Engineer: The site is a helix studded with charged and polar side chains, next to a strand with a few hydrophobic ones. How does a binder get a grip on a surface so comfortable in water?

Analyst: It has to replace the water it displaces with suitable polar partners and cover whatever nonpolar surface is available. Here the target is small ribosomal subunit protein bS6 from Actinomycetota, and the binder is a nanobody. All the structures and changes in binding are predictions, not measurements.

Engineer: The target sequence is: MREYEVMLILPAEADEKVVSTAADRITKVVSTKGGEVSNIDRWGRRRFAFEIDHANEGYYVVVSFTAEPSSQTELDRVLNLADEVIRHKVIALPAKGRHAKRAEARGGRPRSIDPDPDPEASPAPA

The starting nanobody is: QVQLVETGGGLVQPGGSLRLSCTASGFTFIYSSMTWYRQAPGKQRELVAVILTDPSEKNYTDSVRGRFTISRDNTKNMVYLQMNSLKPEDTAVYYCNVIGTGSWGQGTQVTVSS

Numbering runs sequentially along each chain, without an antibody scheme. Where does the nanobody sit?

Analyst: Its CDR1 and CDR2 loops lie along the target helix, from Glu16 to Ser31. On the neighbouring strand, the binder's framework Tyr37 meets Glu36, and its CDR3 Ile99 reaches Val37 and Ile40.

Engineer: Each round mutates the binder and is compared with the running best, initially this design. What does Tyr31→Arg do in CDR1?

Analyst: Predicted affinity falls sharply. Tyr31 rests against the target's Glu16 and Lys17, whereas the arginine variant has no reliable docked structure. Arginine might seem a partner for Glu16, but it also brings positive charge near Lys17, which may be the trouble.

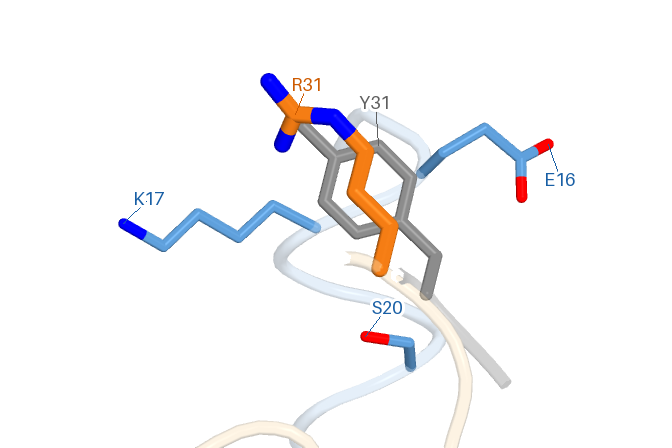
Tyr31→Arg near target Glu16, Lys17 and Ser20, with the old side chain gray, the new one orange and target residues blue. Only one of the repeated predictions is pictured each time, with dashes for its possible hydrogen bonds; the description keeps to bonds found in a majority of the models.

Engineer: What about Asp54→Glu in CDR2?

Analyst: Predicted affinity is essentially unchanged. Asp54 has no consistent partner, and the longer glutamate only grazes the target's Asp24. The extra reach seems to find nothing useful, and aspartate stays.

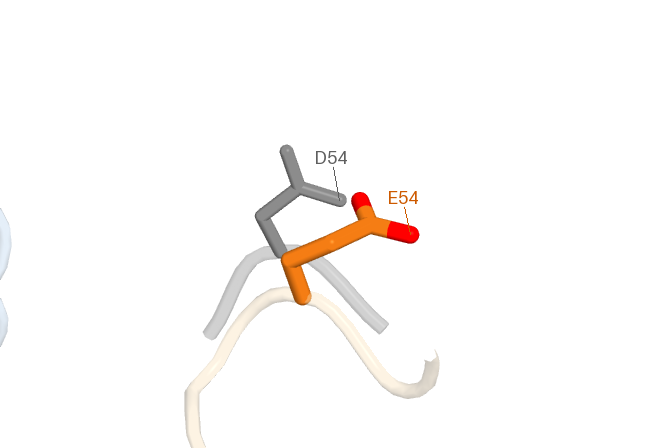
Asp54→Glu, with no target residue close enough to be drawn.

Engineer: And Thr53→Tyr, next door?

Analyst: That variant is predicted to bind more weakly. Thr53 hydrogen-bonds to the target's Asp24 through both backbone and side chain. Tyrosine keeps the backbone bond, lies against Lys17 and Ser20, and hydrogen-bonds to Thr21. However, the side-chain bond to Asp24 disappears, and the binder's Ile99 loses touch with Thr27. The new contacts apparently cannot repay those losses.

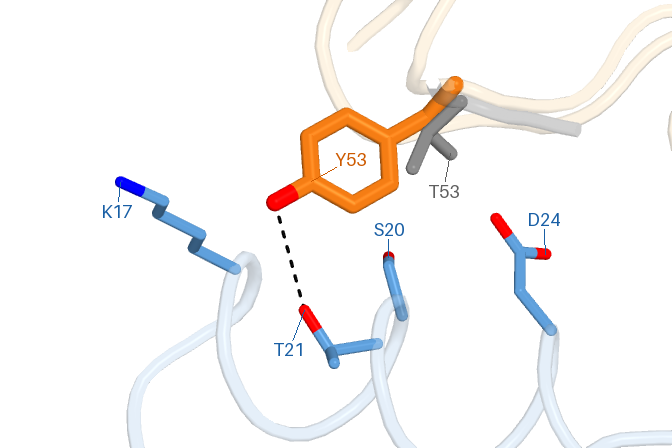
Thr53→Tyr among target Lys17, Ser20, Thr21 and Asp24.

Engineer: How does Leu52→Glu fare, also in CDR2?

Analyst: It is predicted to impair binding severely. Leu52 nestles against the target's Asp24, Thr27 and Lys28, and with glutamate the complex cannot be placed with confidence. Although Lys28 offers an opposite charge, the mutation probably trades good hydrophobic cover for a partly buried carboxylate beside Asp24.

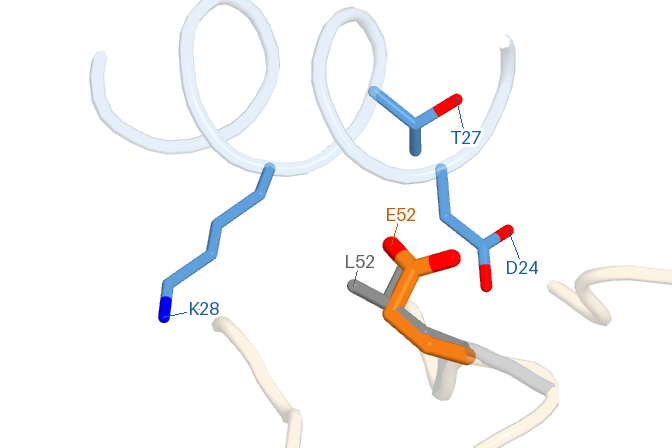
Leu52→Glu beside target Asp24, Thr27 and Lys28.

Engineer: What happens with Tyr31→Leu?

Analyst: Predicted binding holds about level. Leucine leans on the target's Glu16 and Lys17 as tyrosine does, though the binder's Thr28 stops packing against Glu16. Taken with the arginine result, this suggests that the position needs uncharged bulk against the carbon stems of those side chains, and a ring is optional. The starting design remains the running best.

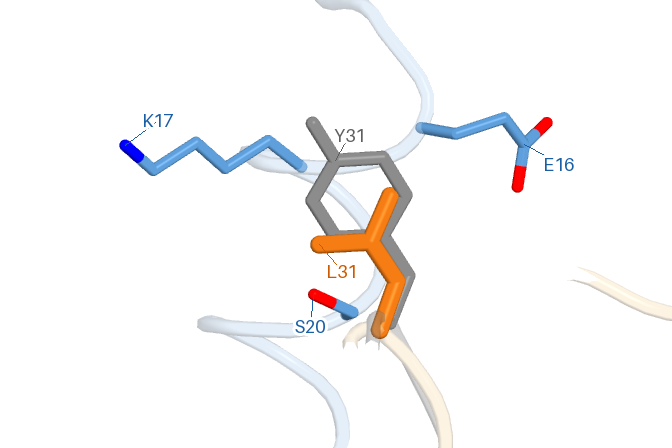
Tyr31→Leu near target Glu16, Lys17 and Ser20.

Engineer: In CDR3, what comes of Ile99→His?

Analyst: Predicted affinity rises, and this becomes the running best. Isoleucine touches the target's Thr27, Val37 and Ile40, while histidine keeps only Val37 and Ile40. The binder's Ser33 also loses its hydrogen bond to Asp24. These contact changes do not explain the gain.

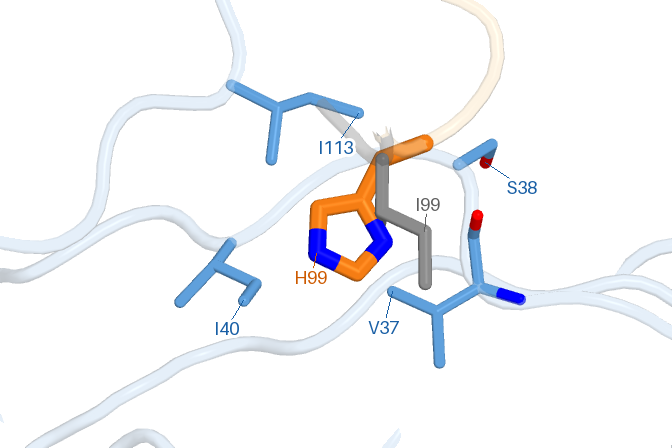
Ile99→His with target Val37, Ser38, Ile40 and Ile113.

Engineer: With His99 in place, what does Glu57→Asp do in CDR2?

Analyst: It makes no appreciable difference to predicted affinity. Either acid forms a salt bridge with the target's Lys28, whose long, flexible side chain can presumably accommodate the shorter partner. Glu57 is retained.

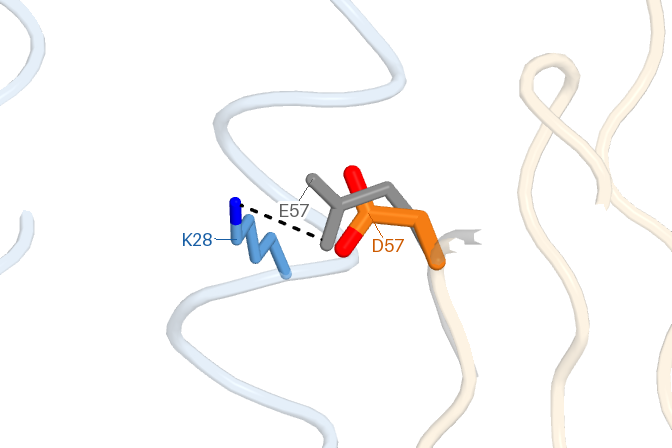
Glu57→Asp opposite target Lys28.

Engineer: And Ser33→His in CDR1?

Analyst: The variant is predicted to bind far more weakly. In the running best, Ser33 just brushes the target's Asp24 and Thr27, and histidine leaves no trustworthy binding arrangement. A residue with little contact can still sit where space is tight, and an imidazole ring may simply crowd the helix.

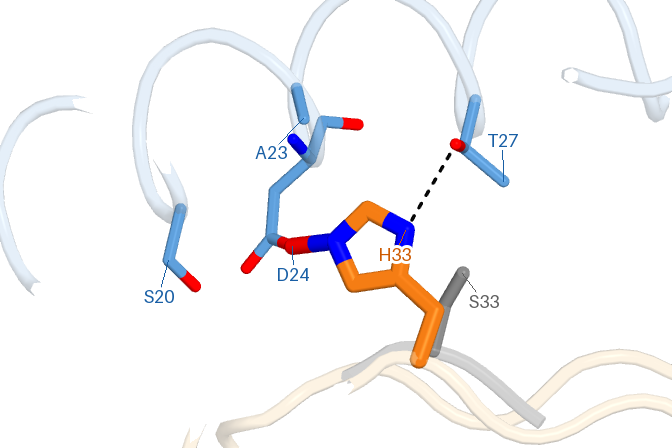
Ser33→His facing target Ser20, Ala23, Asp24 and Thr27.

Engineer: What is the effect of Gly100→Leu in CDR3?

Analyst: Predicted affinity is lower. Gly100 has no persistent target contact, and leucine gains only a glancing one with Ile40 as the binder shifts position. The loop may depend on glycine's small size or backbone freedom.

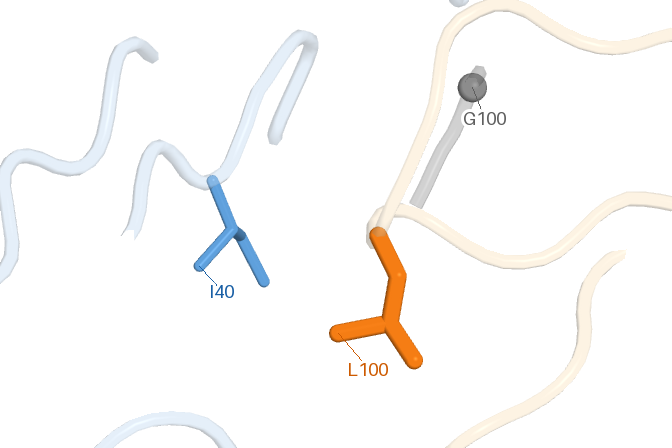
Gly100→Leu near target Ile40.

Engineer: What about Asn59→Tyr in CDR2?

Analyst: This mutation is predicted to improve binding, and it joins His99 in the running best. Asparagine hydrogen-bonds to the target's Ser31, whereas tyrosine spreads across Lys28, Ser31 and Thr32. The binder also resettles: His99 now touches the target's Asn39 and the Gly100 backbone hydrogen-bonds to it, while the binder's Tyr37 gives up its packing on Glu36. Broader coverage of the helix is a plausible cause, though the new strand contacts may contribute.

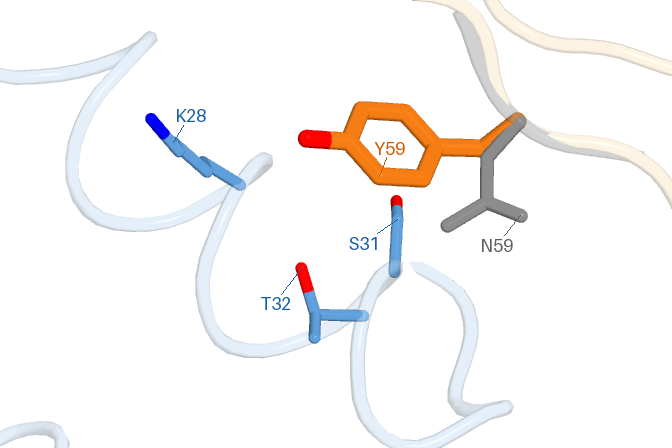
Asn59→Tyr against target Lys28, Ser31 and Thr32.

Engineer: On that background, how does Thr53→His do?

Analyst: Predicted affinity drops steeply. Thr53 both packs against and hydrogen-bonds to the target's Asp24, and the histidine variant finds no dependable placement. Both rings tried here lose out, which suggests that a compact hydroxyl-bearing side chain suits this carboxylate better.

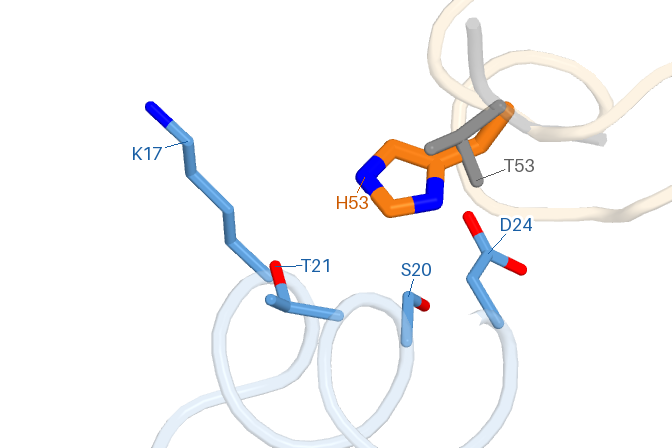
Thr53→His among target Lys17, Ser20, Thr21 and Asp24.

Engineer: What if mutations come together, as in Glu57→Asp/Tyr59→Asn/Gly100→Ser?

Analyst: The combination is predicted to bind much more weakly. Asp57 keeps the salt bridge to the target's Lys28 but not glutamate's packing against it. Asn59 contacts and hydrogen-bonds to Ser31, leaving Lys28 and Thr32 uncovered by this position. The binder shifts, and both Ser100 and His99 are left without the earlier contacts to Asn39. Undoing the tyrosine likely contributes, but the loss cannot be divided among the mutations.

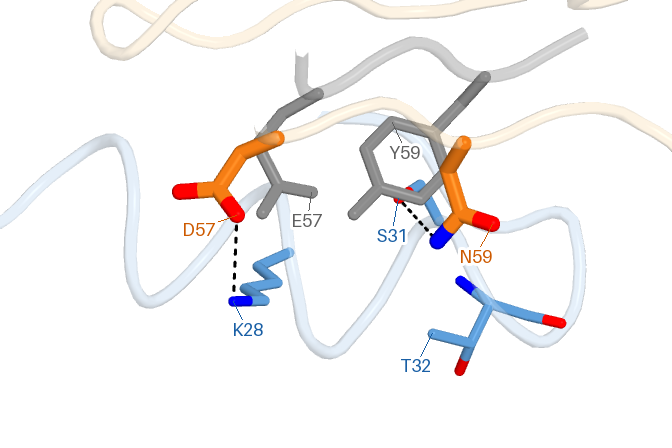
Tyr59→Asn and Glu57→Asp beside target Lys28, Ser31 and Thr32.

Engineer: And Tyr31→Arg/Leu52→Arg/Tyr59→Arg?

Analyst: Predicted affinity is far lower, and no credible complex emerges. The original side chains cover the target helix from Glu16 to Thr32, and their replacements would put positive charges near Lys17 and Lys28. Arg31 alone is very damaging in the starting design, so this round says little about the other arginines individually.

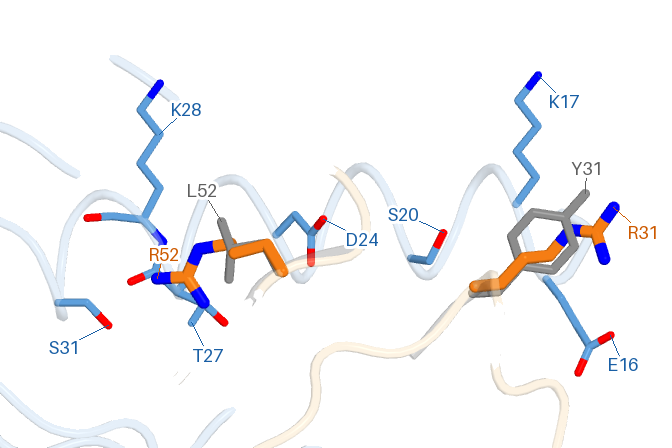
Tyr31→Arg and Leu52→Arg along target Glu16, Lys17, Ser20, Asp24, Thr27, Lys28 and Ser31.

Engineer: What does Glu57→Asp do by itself, now that Tyr59 is present?

Analyst: Again, predicted affinity hardly moves. The binder shifts and glutamate's packing on the target's Lys28 goes, but the salt bridge survives. This points to the changes at positions 59 and 100, or the combination, as the source of the loss when Asp57 accompanies them. The running best keeps glutamate.

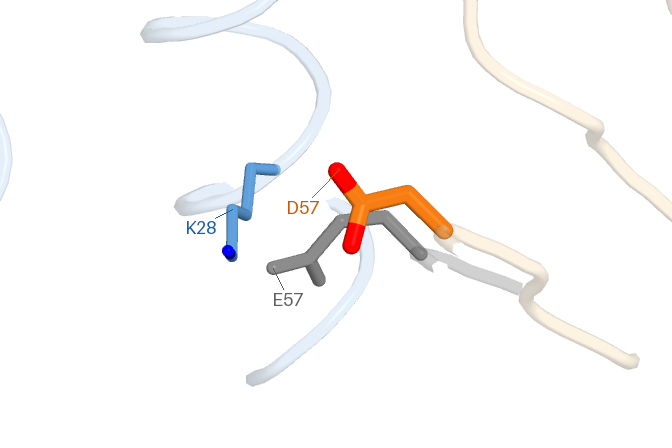
Glu57→Asp next to target Lys28, with Tyr59 in the binder.

Engineer: How about Ser33→Tyr/Leu52→Pro/Tyr59→Arg?

Analyst: Together they are predicted to impair binding greatly, and the docking is too uncertain to assign new contacts. Tyrosine puts a large ring where serine only skims the target's Asp24. Proline replaces the leucine covering Asp24, Thr27 and Lys28 and could distort CDR2, while arginine replaces the ring lying over Lys28, Ser31 and Thr32. Any of these might be responsible.

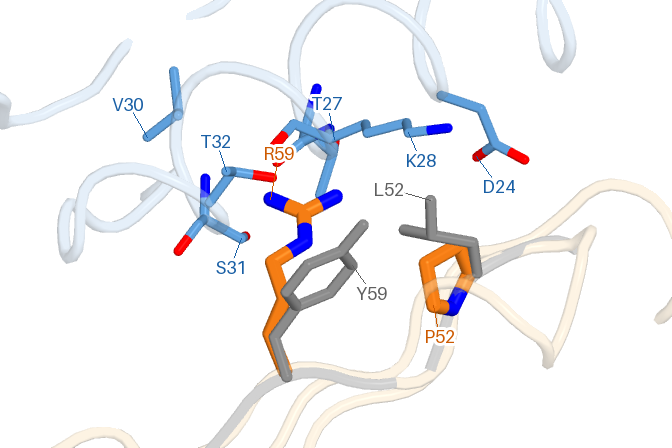
Tyr59→Arg and Leu52→Pro near target Asp24, Thr27, Lys28, Val30, Ser31 and Thr32.

Engineer: What comes of Ser32→Asn/His99→Val/Thr101→Ser, spanning CDR1 and CDR3?

Analyst: This variant is predicted to bind more tightly and becomes the running best. His99 lies along the target strand from Val37 to Ile40 and hydrogen-bonds to the Val37 backbone, while valine simply packs against Val37. Asn32 and Ser101 lightly touch Glu16 and Ser38 respectively, where their predecessors have no lasting contact.

The binder also repositions. Its Tyr31 reaches Ser20, its Ser33 regains the hydrogen bond to Asp24, and its Tyr37 packs on Glu36 again. In exchange, Leu52 leaves Asp24 and Gly100 releases Asn39. Better overall seating may explain the gain, but no single mutation can take the credit.

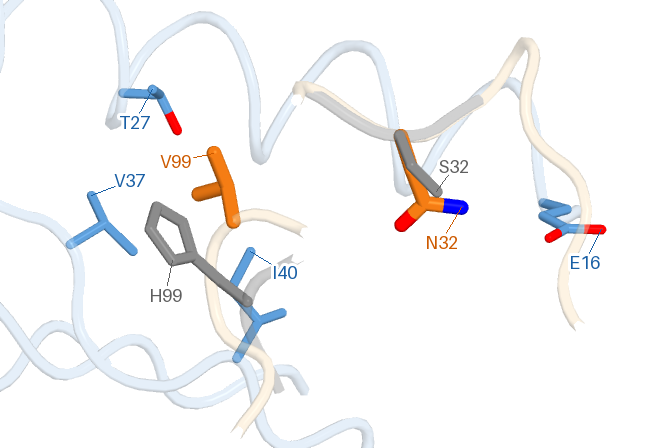
His99→Val and Ser32→Asn with target Glu16, Thr27, Val37 and Ile40.

Engineer: Which design is best overall?

Analyst: That one, which differs from the start by Ser32→Asn/Asn59→Tyr/Ile99→Val/Thr101→Ser. Its predicted affinity is far higher than the starting design's, and its interface is modelled with confidence.

Its sequence is: QVQLVETGGGLVQPGGSLRLSCTASGFTFIYNSMTWYRQAPGKQRELVAVILTDPSEKYYTDSVRGRFTISRDNTKNMVYLQMNSLKPEDTAVYYCNVVGSGSWGQGTQVTVSS

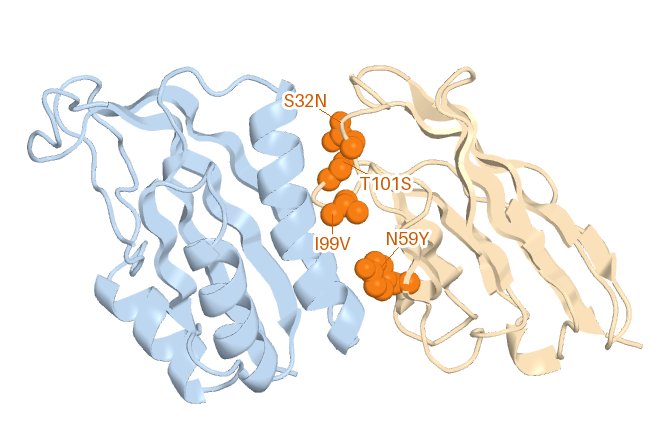
The whole final complex, with the target pale blue, the binder pale orange and side chains that differ from the start as orange spheres.

Engineer: So what does this target want from a binder?

Analyst: The predictions favor uncharged cover along the helix, with well-placed polar partners. For cover, that means tyrosine or leucine at binder position 31 over Glu16 and Lys17, Leu52 over Thr27 and Lys28, and Tyr59 over Ser31 and Thr32. For polar pairing, it means compact Ser33 and Thr53 at Asp24, and either acid at 57 opposite Lys28.

The best model also keeps hydrogen bonds from the binder's Thr28 to Glu16 and its Tyr37 to Glu36, with Leu47 against Glu36, though none of these binder residues is varied. Position 99 packs on the target's Val37, as valine in the best combination, and Gly100 makes a backbone-to-backbone hydrogen bond with Ile40.

The predictions argue against arginine at 31, glutamate at 52, rings at 33 or 53, and leucine at 100. A nearby opposite charge on this target appears to be too little reason to give up a side chain that already packs well.